# Fitting a nanobody to a DUF5071 protein

The target, a DUF5071 domain-containing protein from Planctomycetota: MAIDVREHLPRDKFDIANAEALIALGHPAVSPVLPDLLEWLQDCNWPVSKPIGDFLTTLPNEMAPLIWTVLRGNDHVWKYWCIFRLISTMPADTAEQFRSELARLAEDPTETERQEELHEVAKDALNVLWPSDGG

The starting nanobody: EVQLVESGGGLVQPGGSLRLSCVGSGRSLSLYLVGWYRQAPGQEPEFLARIRKTGKIEYADSVKGRFTISRDLAKSTVYLQMDYLKPEDTAVYYCNALELGTLENAWGQGTQVTVSS

Modelled complex:
Amino acid sequence: MAIDVREHLPRDKFDIANAEALIALGHPAVSPVLPDLLEWLQDCNWPVSKPIGDFLTTLPNEMAPLIWTVLRGNDHVWKYWCIFRLISTMPADTAEQFRSELARLAEDPTETERQEELHEVAKDALNVLWPSDGG
Amino acid sequence: EVQLVESGGGLVQPGGSLRLSCVGSGRSLSLYLVGWYRQAPGQEPEFLARIRKTGKIEYADSVKGRFTISRDLAKSTVYLQMDYLKPEDTAVYYCNALELGTLENAWGQGTQVTVSS
Repeated sequence: MAIDVREHLPRDKFDIANAEALIALGHPAVSPVLPDLLEWLQDCNWPVSKPIGDFLTTLPNEMAPLIWTVLRGNDHVWKYWCIFRLISTMPADTAEQFRSELARLAEDPTETERQEELHEVAKDALNVLWPSDGG
Repeated sequence: EVQLVESGGGLVQPGGSLRLSCVGSGRSLSLYLVGWYRQAPGQEPEFLARIRKTGKIEYADSVKGRFTISRDLAKSTVYLQMDYLKPEDTAVYYCNALELGTLENAWGQGTQVTVSS
């Protein structure tokens, strides 16, 4: 039987129970709805965004292509939270694919990217992921 | 790690004002994205306001125009000025600090605000 994960998509911003049900199913069962889960990180102001975000950080390789669809789009608030919450917590080898775009944001942002401070979050992410002294 | 302590709560009449403080110790609050939340009994926490490391500010629509977040980094303190308080603002108010690149949040223990005549 196909897993019916779509019935557990959060119905609203307070639906912690459905979010936790999806998290309990885990990867790979939730793979079809990862794009839907990523949408809850668009502004990170709601109770469901915390457990969802924490769960998505456990799946860096699965989330990387979805994050690229956000980075290629026009929702700069969503980009901010993807960088802050997801890219910055990835293992460095998974994060490497984003390094050039983070550097571009840090050094040559467009005006709308600057207004959302994508250059600032990109600088912070670069410093966390690839610290200058390498340790 | 940062430790957060909220203060400034209390009993106030409708229409009144309070200023909450969130004092950080252990590490400078300049390293964090700091927010204010509130929780009434039996309710989920509600986001109110956030200030980024850069000073960029965001407010929830429910409090915009009445609440003001600010900070004094020399005192390692973030403030929430609450004006024109209403009975529905009654809740425990919490501050929260997030650092990029970690999975952990720091929360204070909360301060009670009660708005009643």

The site is mostly helical. The target's Y80, W81 and F84 form an aromatic patch, accompanied by acidic E116, E117 and D124 and by a polar stretch containing N45, K50 and D54. The binder meets it with all three CDR loops and part of its framework. Numbering is sequential along each chain, without an antibody scheme.

Every structure and binding outcome here is a computer prediction rather than a measurement.

## 1. L33F

What happens if a CDR1 leucine grows into phenylalanine?

Prediction: The mutant comes out far behind the start. The binder's L33 rests against the target's W81 and F84, whereas the mutant cannot be placed reliably. The ring may lack room in these surroundings.

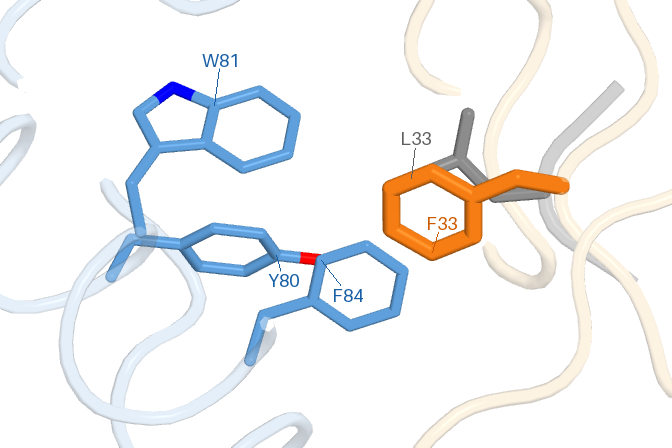
L33F, with the old side chain in gray, the new in orange, and target Y80, W81 and F84 in blue. In every panel, a dashed line is a polar contact in that particular model; the discussion ignores those that don't recur across predictions.

## 2. R52T, L100W and N105S

How does R52T in CDR2 fare alongside L100W and N105S in CDR3?

Prediction: Modelled affinity is much lower, and the pose is uncertain. The binder gives up R52's salt bridges to target E116 and E117, L100's packing around target F84, and N105's glancing contact with target K50. No single swap can be blamed.

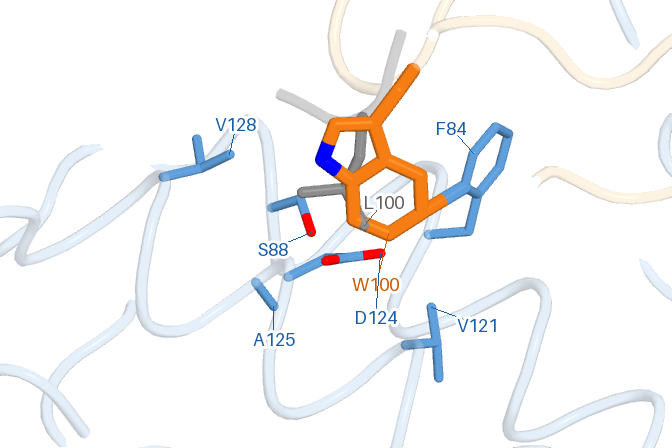
L100W among target F84, S88, D124 and V128.

## 3. L98K

Suppose CDR3 position 98 takes a positive charge: what follows?

Prediction: Binding is far less likely, by the model, which finds no dependable pose. The binder's L98 lies against target F84, and lysine would probably pay to shed water beside that ring.

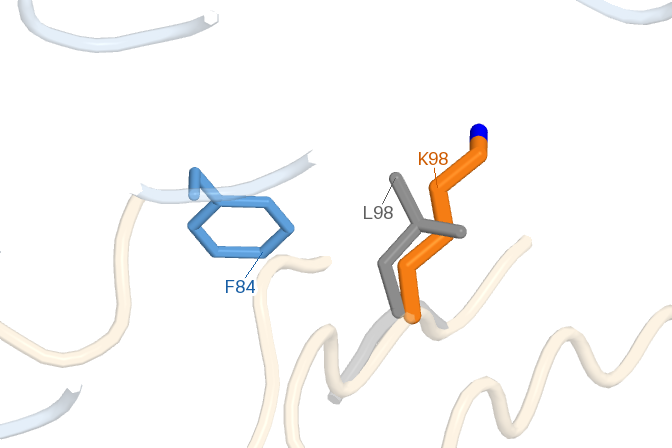
L98K laid onto the earlier design's pose, beside target F84.

## 4. L100D

What about a negative charge at CDR3 position 100?

Prediction: The predicted loss is large. The binder's L100 nestles among target F84, S88, D124, A125 and V128, while the mutant has no convincing placement. Aspartate offers less nonpolar surface and may be repelled by target D124.

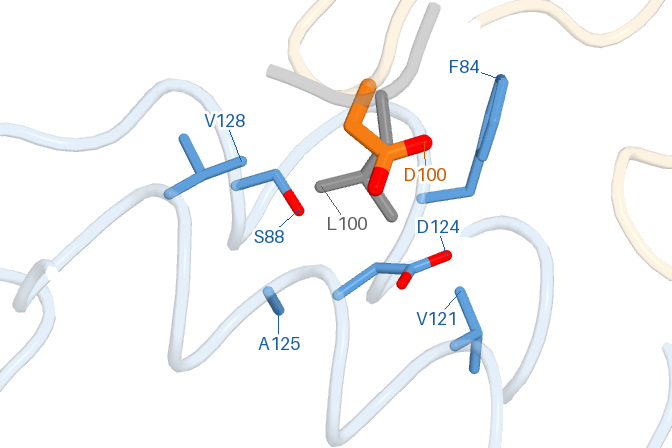
L100D among target F84, S88, D124 and V128.

## 5. L33G

What if CDR1 position 33 has no side chain at all?

Prediction: This mutant comes out ahead and becomes the best design so far. Glycine gives up leucine's packing against target W81 and F84, and the binder's R50 also leaves that tryptophan. The contacts do not explain the gain, though glycine might let the loop settle differently.

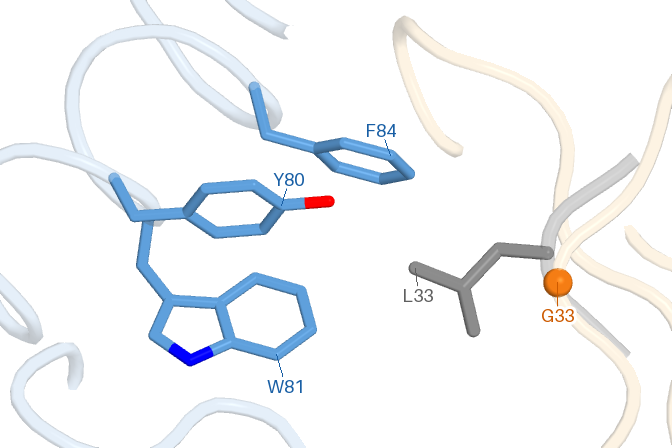
L33G beside target Y80, W81 and F84.

## 6. G33F, I57T and L103G

Where does one swap in each CDR take the design?

Prediction: Computed binding is sharply reduced, with no trustworthy pose, so G33 stays. Beforehand, the binder's G33 and I57 make no lasting contact, and L103 only grazes target T57 and T89. The result echoes the first mutant's phenylalanine, but either accompanying swap could contribute.

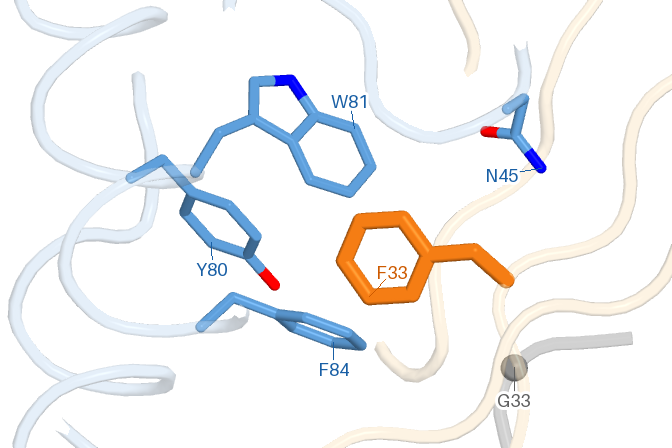
G33F with target N45, Y80, W81 and F84.

## 7. K56Y

How does tyrosine compare with lysine at this CDR2 position?

Prediction: It falls far behind the best design so far. The binder's K56 hydrogen-bonds to the backbone of target Q115 and lies along E117. The mutant's placement is unresolved, but a flexible, positive chain plausibly suits this acidic stretch better than a neutral ring.

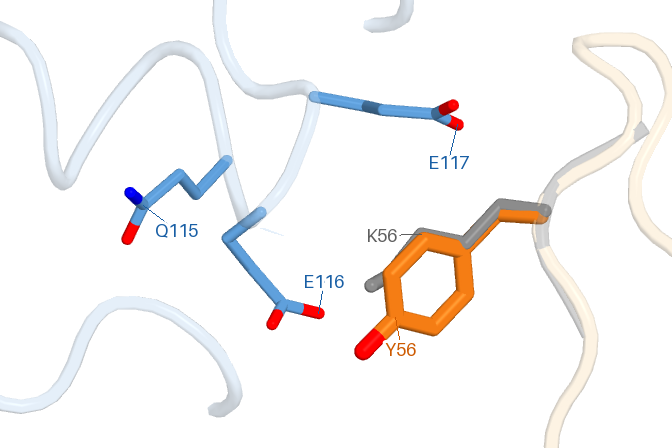
K56Y laid onto the earlier design's pose, near target Q115, E116 and E117.

## 8. E99L

What comes of trading a CDR3 glutamate for leucine?

Prediction: Modelled affinity is higher, and L99 joins G33 in the best design so far. Both side chains merely brush target F84, so no new contact accounts for this. Removing a negative charge near an aromatic patch on an acidic surface may help.

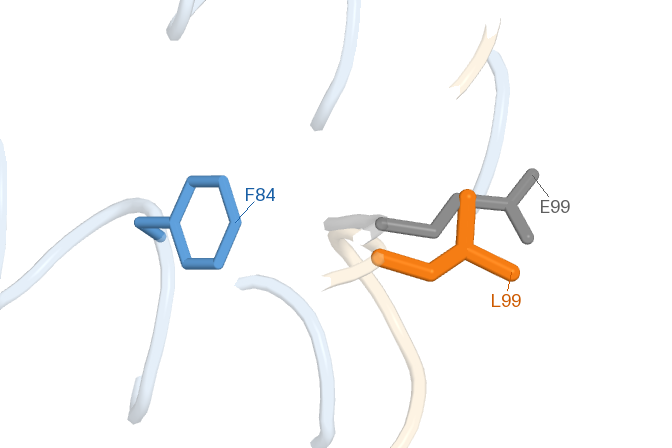
E99L beside target F84.

## 9. G33F, R50M and L103A

What results from combining G33F in CDR1, R50M in CDR2 and L103A in CDR3?

Prediction: Expected binding is improved, and all three swaps carry forward. The binder's F33 packs against target W81 and F84. M50 only skims target N45, losing arginine's hydrogen bond, while A103 keeps leucine's contact with target T57.

Elsewhere, binder Y37 gains packing and a hydrogen bond with target K50, which binder N105 no longer leans on. Binder L98 leaves target W81, and binder E58 exchanges one like-charged target neighbour, E116, for another, D43.

Both earlier F33 mutants retain R50, so methionine may make room for the ring. That is only an inference, since other positions differ too.

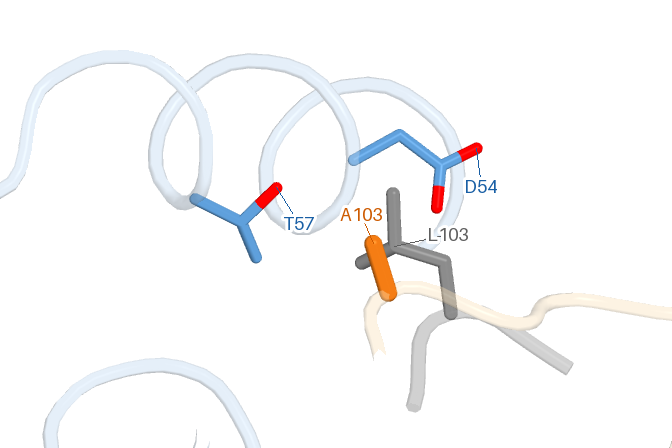
L103A near target D54 and T57.

## 10. L100S

How does a small, polar serine do at CDR3 position 100?

Prediction: It brings a large predicted loss. Leucine reaches target F84, S88, D124 and V128; serine keeps only F84. Binder G101 also loses its backbone hydrogen bond to target S88, and binder N96 and A103 stop packing against target K50 and T57, respectively. Leucine's bulk appears to seat the whole loop.

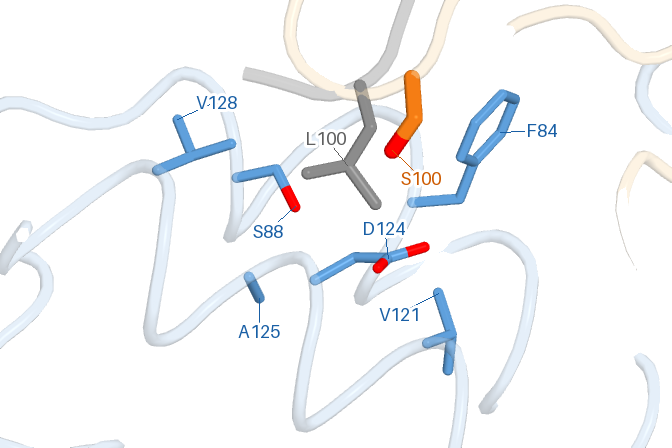
L100S among target F84, S88, D124 and V128.

## 11. R52Y, L100I and G101R

What if R52Y in CDR2 accompanies L100I and G101R in CDR3?

Prediction: By the model, this mutant is much less likely to bind, and no clear pose emerges. The swaps put at risk the binder's R52 salt bridges, L100 packing and G101 bond to target S88. Their effects cannot be separated here.

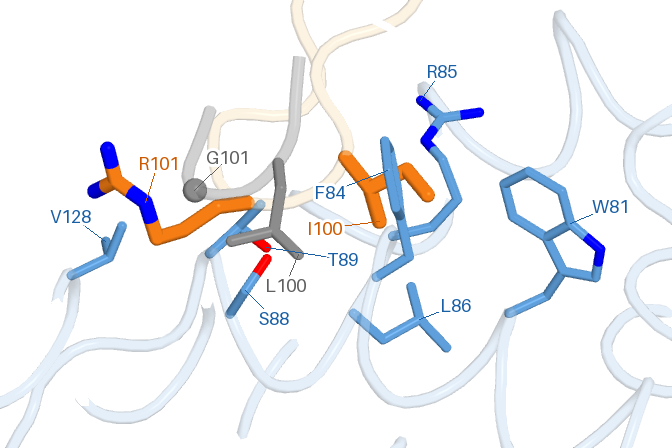
L100I and G101R laid onto the earlier design's pose, with target F84, R85, S88 and V128.

## 12. L100I, G101L and T102V

How do three consecutive branched, nonpolar side chains affect CDR3?

Prediction: Computed affinity is far lower, with no reliable docking. In the best design so far, L100 and G101 both meet target S88, and T102 grazes target T89. Isoleucine's different branching or the loss of glycine's flexibility could distort this turn, though neither is tested alone.

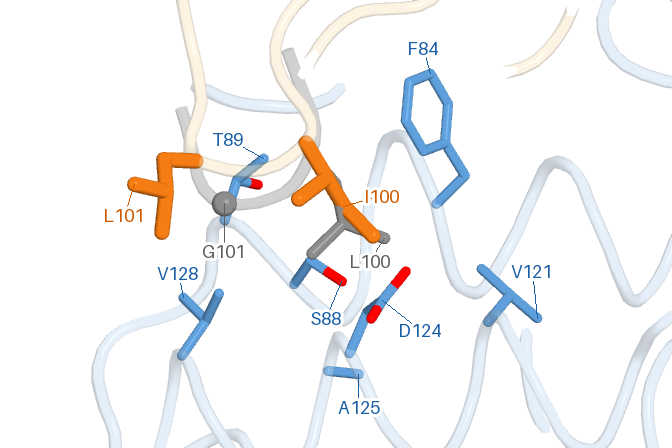
L100I and G101L with target F84, S88, T89 and V128.

## 13. L99N

What does a neutral, polar asparagine do at CDR3 position 99?

Prediction: The mutant lands far behind, its pose unsettled. The binder's L99 hardly meets target F84, so direct contact explains little. Leucine beats both glutamate and asparagine, suggesting that nonpolar character matters beyond the removal of charge.

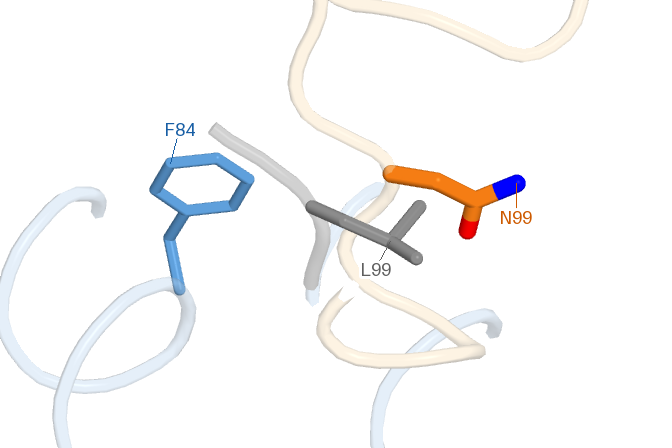
L99N beside target F84.

## 14. R52Y

What happens when this CDR2 swap comes alone?

Prediction: Modelled binding is greatly reduced. Tyrosine still rests on target Y80 but loses arginine's salt bridges to target E116 and E117 and its hydrogen bond to the E116 backbone. Binder K56 trades its bond to target Q115 for a salt bridge with E116, and binder M50 settles against target N45. Apparently these do not make up for arginine's charge pairing.

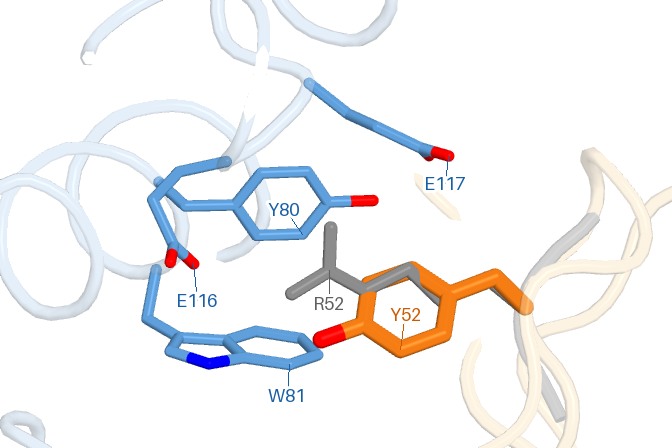
R52Y with target Y80, W81, E116 and E117.

## 15. N96S

What follows from shortening an asparagine to serine at the base of CDR3?

Prediction: Expected affinity is much lower. The binder's N96 packs against target K50 and hydrogen-bonds to it, while serine scarcely reaches it. Binder A103 also loses target T57, and binder N105 loses its packing and hydrogen bond with target D54, although binder K56 gains a salt bridge to target E116. Asparagine's reach may hold this side of the loop in place.

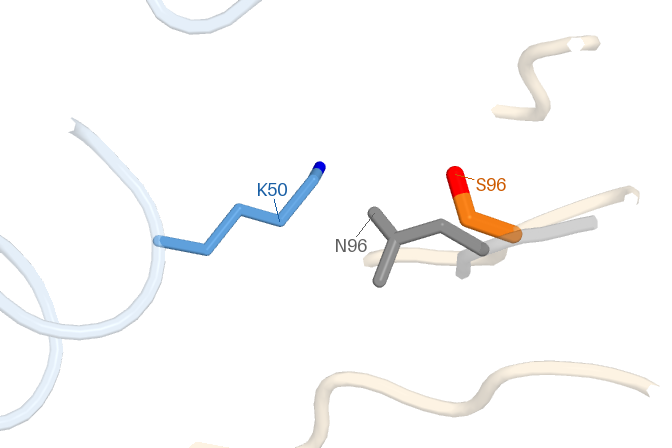
N96S beside target K50.

## What does this target want from a binder?

The overall best is mutant 9, far ahead of the start in the prediction and with a confidently modelled interface. Its net swaps are L33F, R50M, E99L and L103A.

Its sequence: EVQLVESGGGLVQPGGSLRLSCVGSGRSLSLYFVGWYRQAPGQEPEFLAMIRKTGKIEYADSVKGRFTISRDLAKSTVYLQMDYLKPEDTAVYYCNALLLGTAENAWGQGTQVTVSS

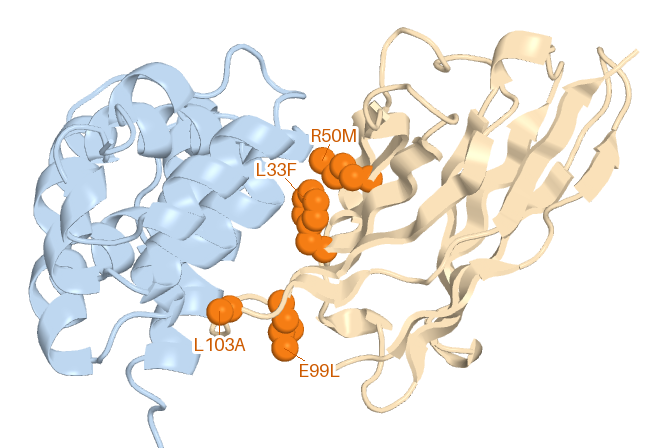
The final complex, with the target pale blue, the binder pale orange and side chains that differ from the start as orange spheres.

The predictions favor nonpolar cover around target W81 and F84: binder leucines at 98 and 100, supported by another at 99. Phenylalanine at binder position 33 is favored only in the design that also carries M50, L99 and A103; in the starting context, glycine does better.

Around that core, they favor complementary polar groups. Binder R52, K53 and K56 face the target's acidic residues, binder Y37 and N96 hydrogen-bond to target K50, and the backbone of binder G101 meets target S88.

They disfavor, on the binder, lysine at 98, polar residues at 99 or 100, tyrosine at 52 or 56, and serine at 96. Whether any of these designs really binds remains a question for experiment.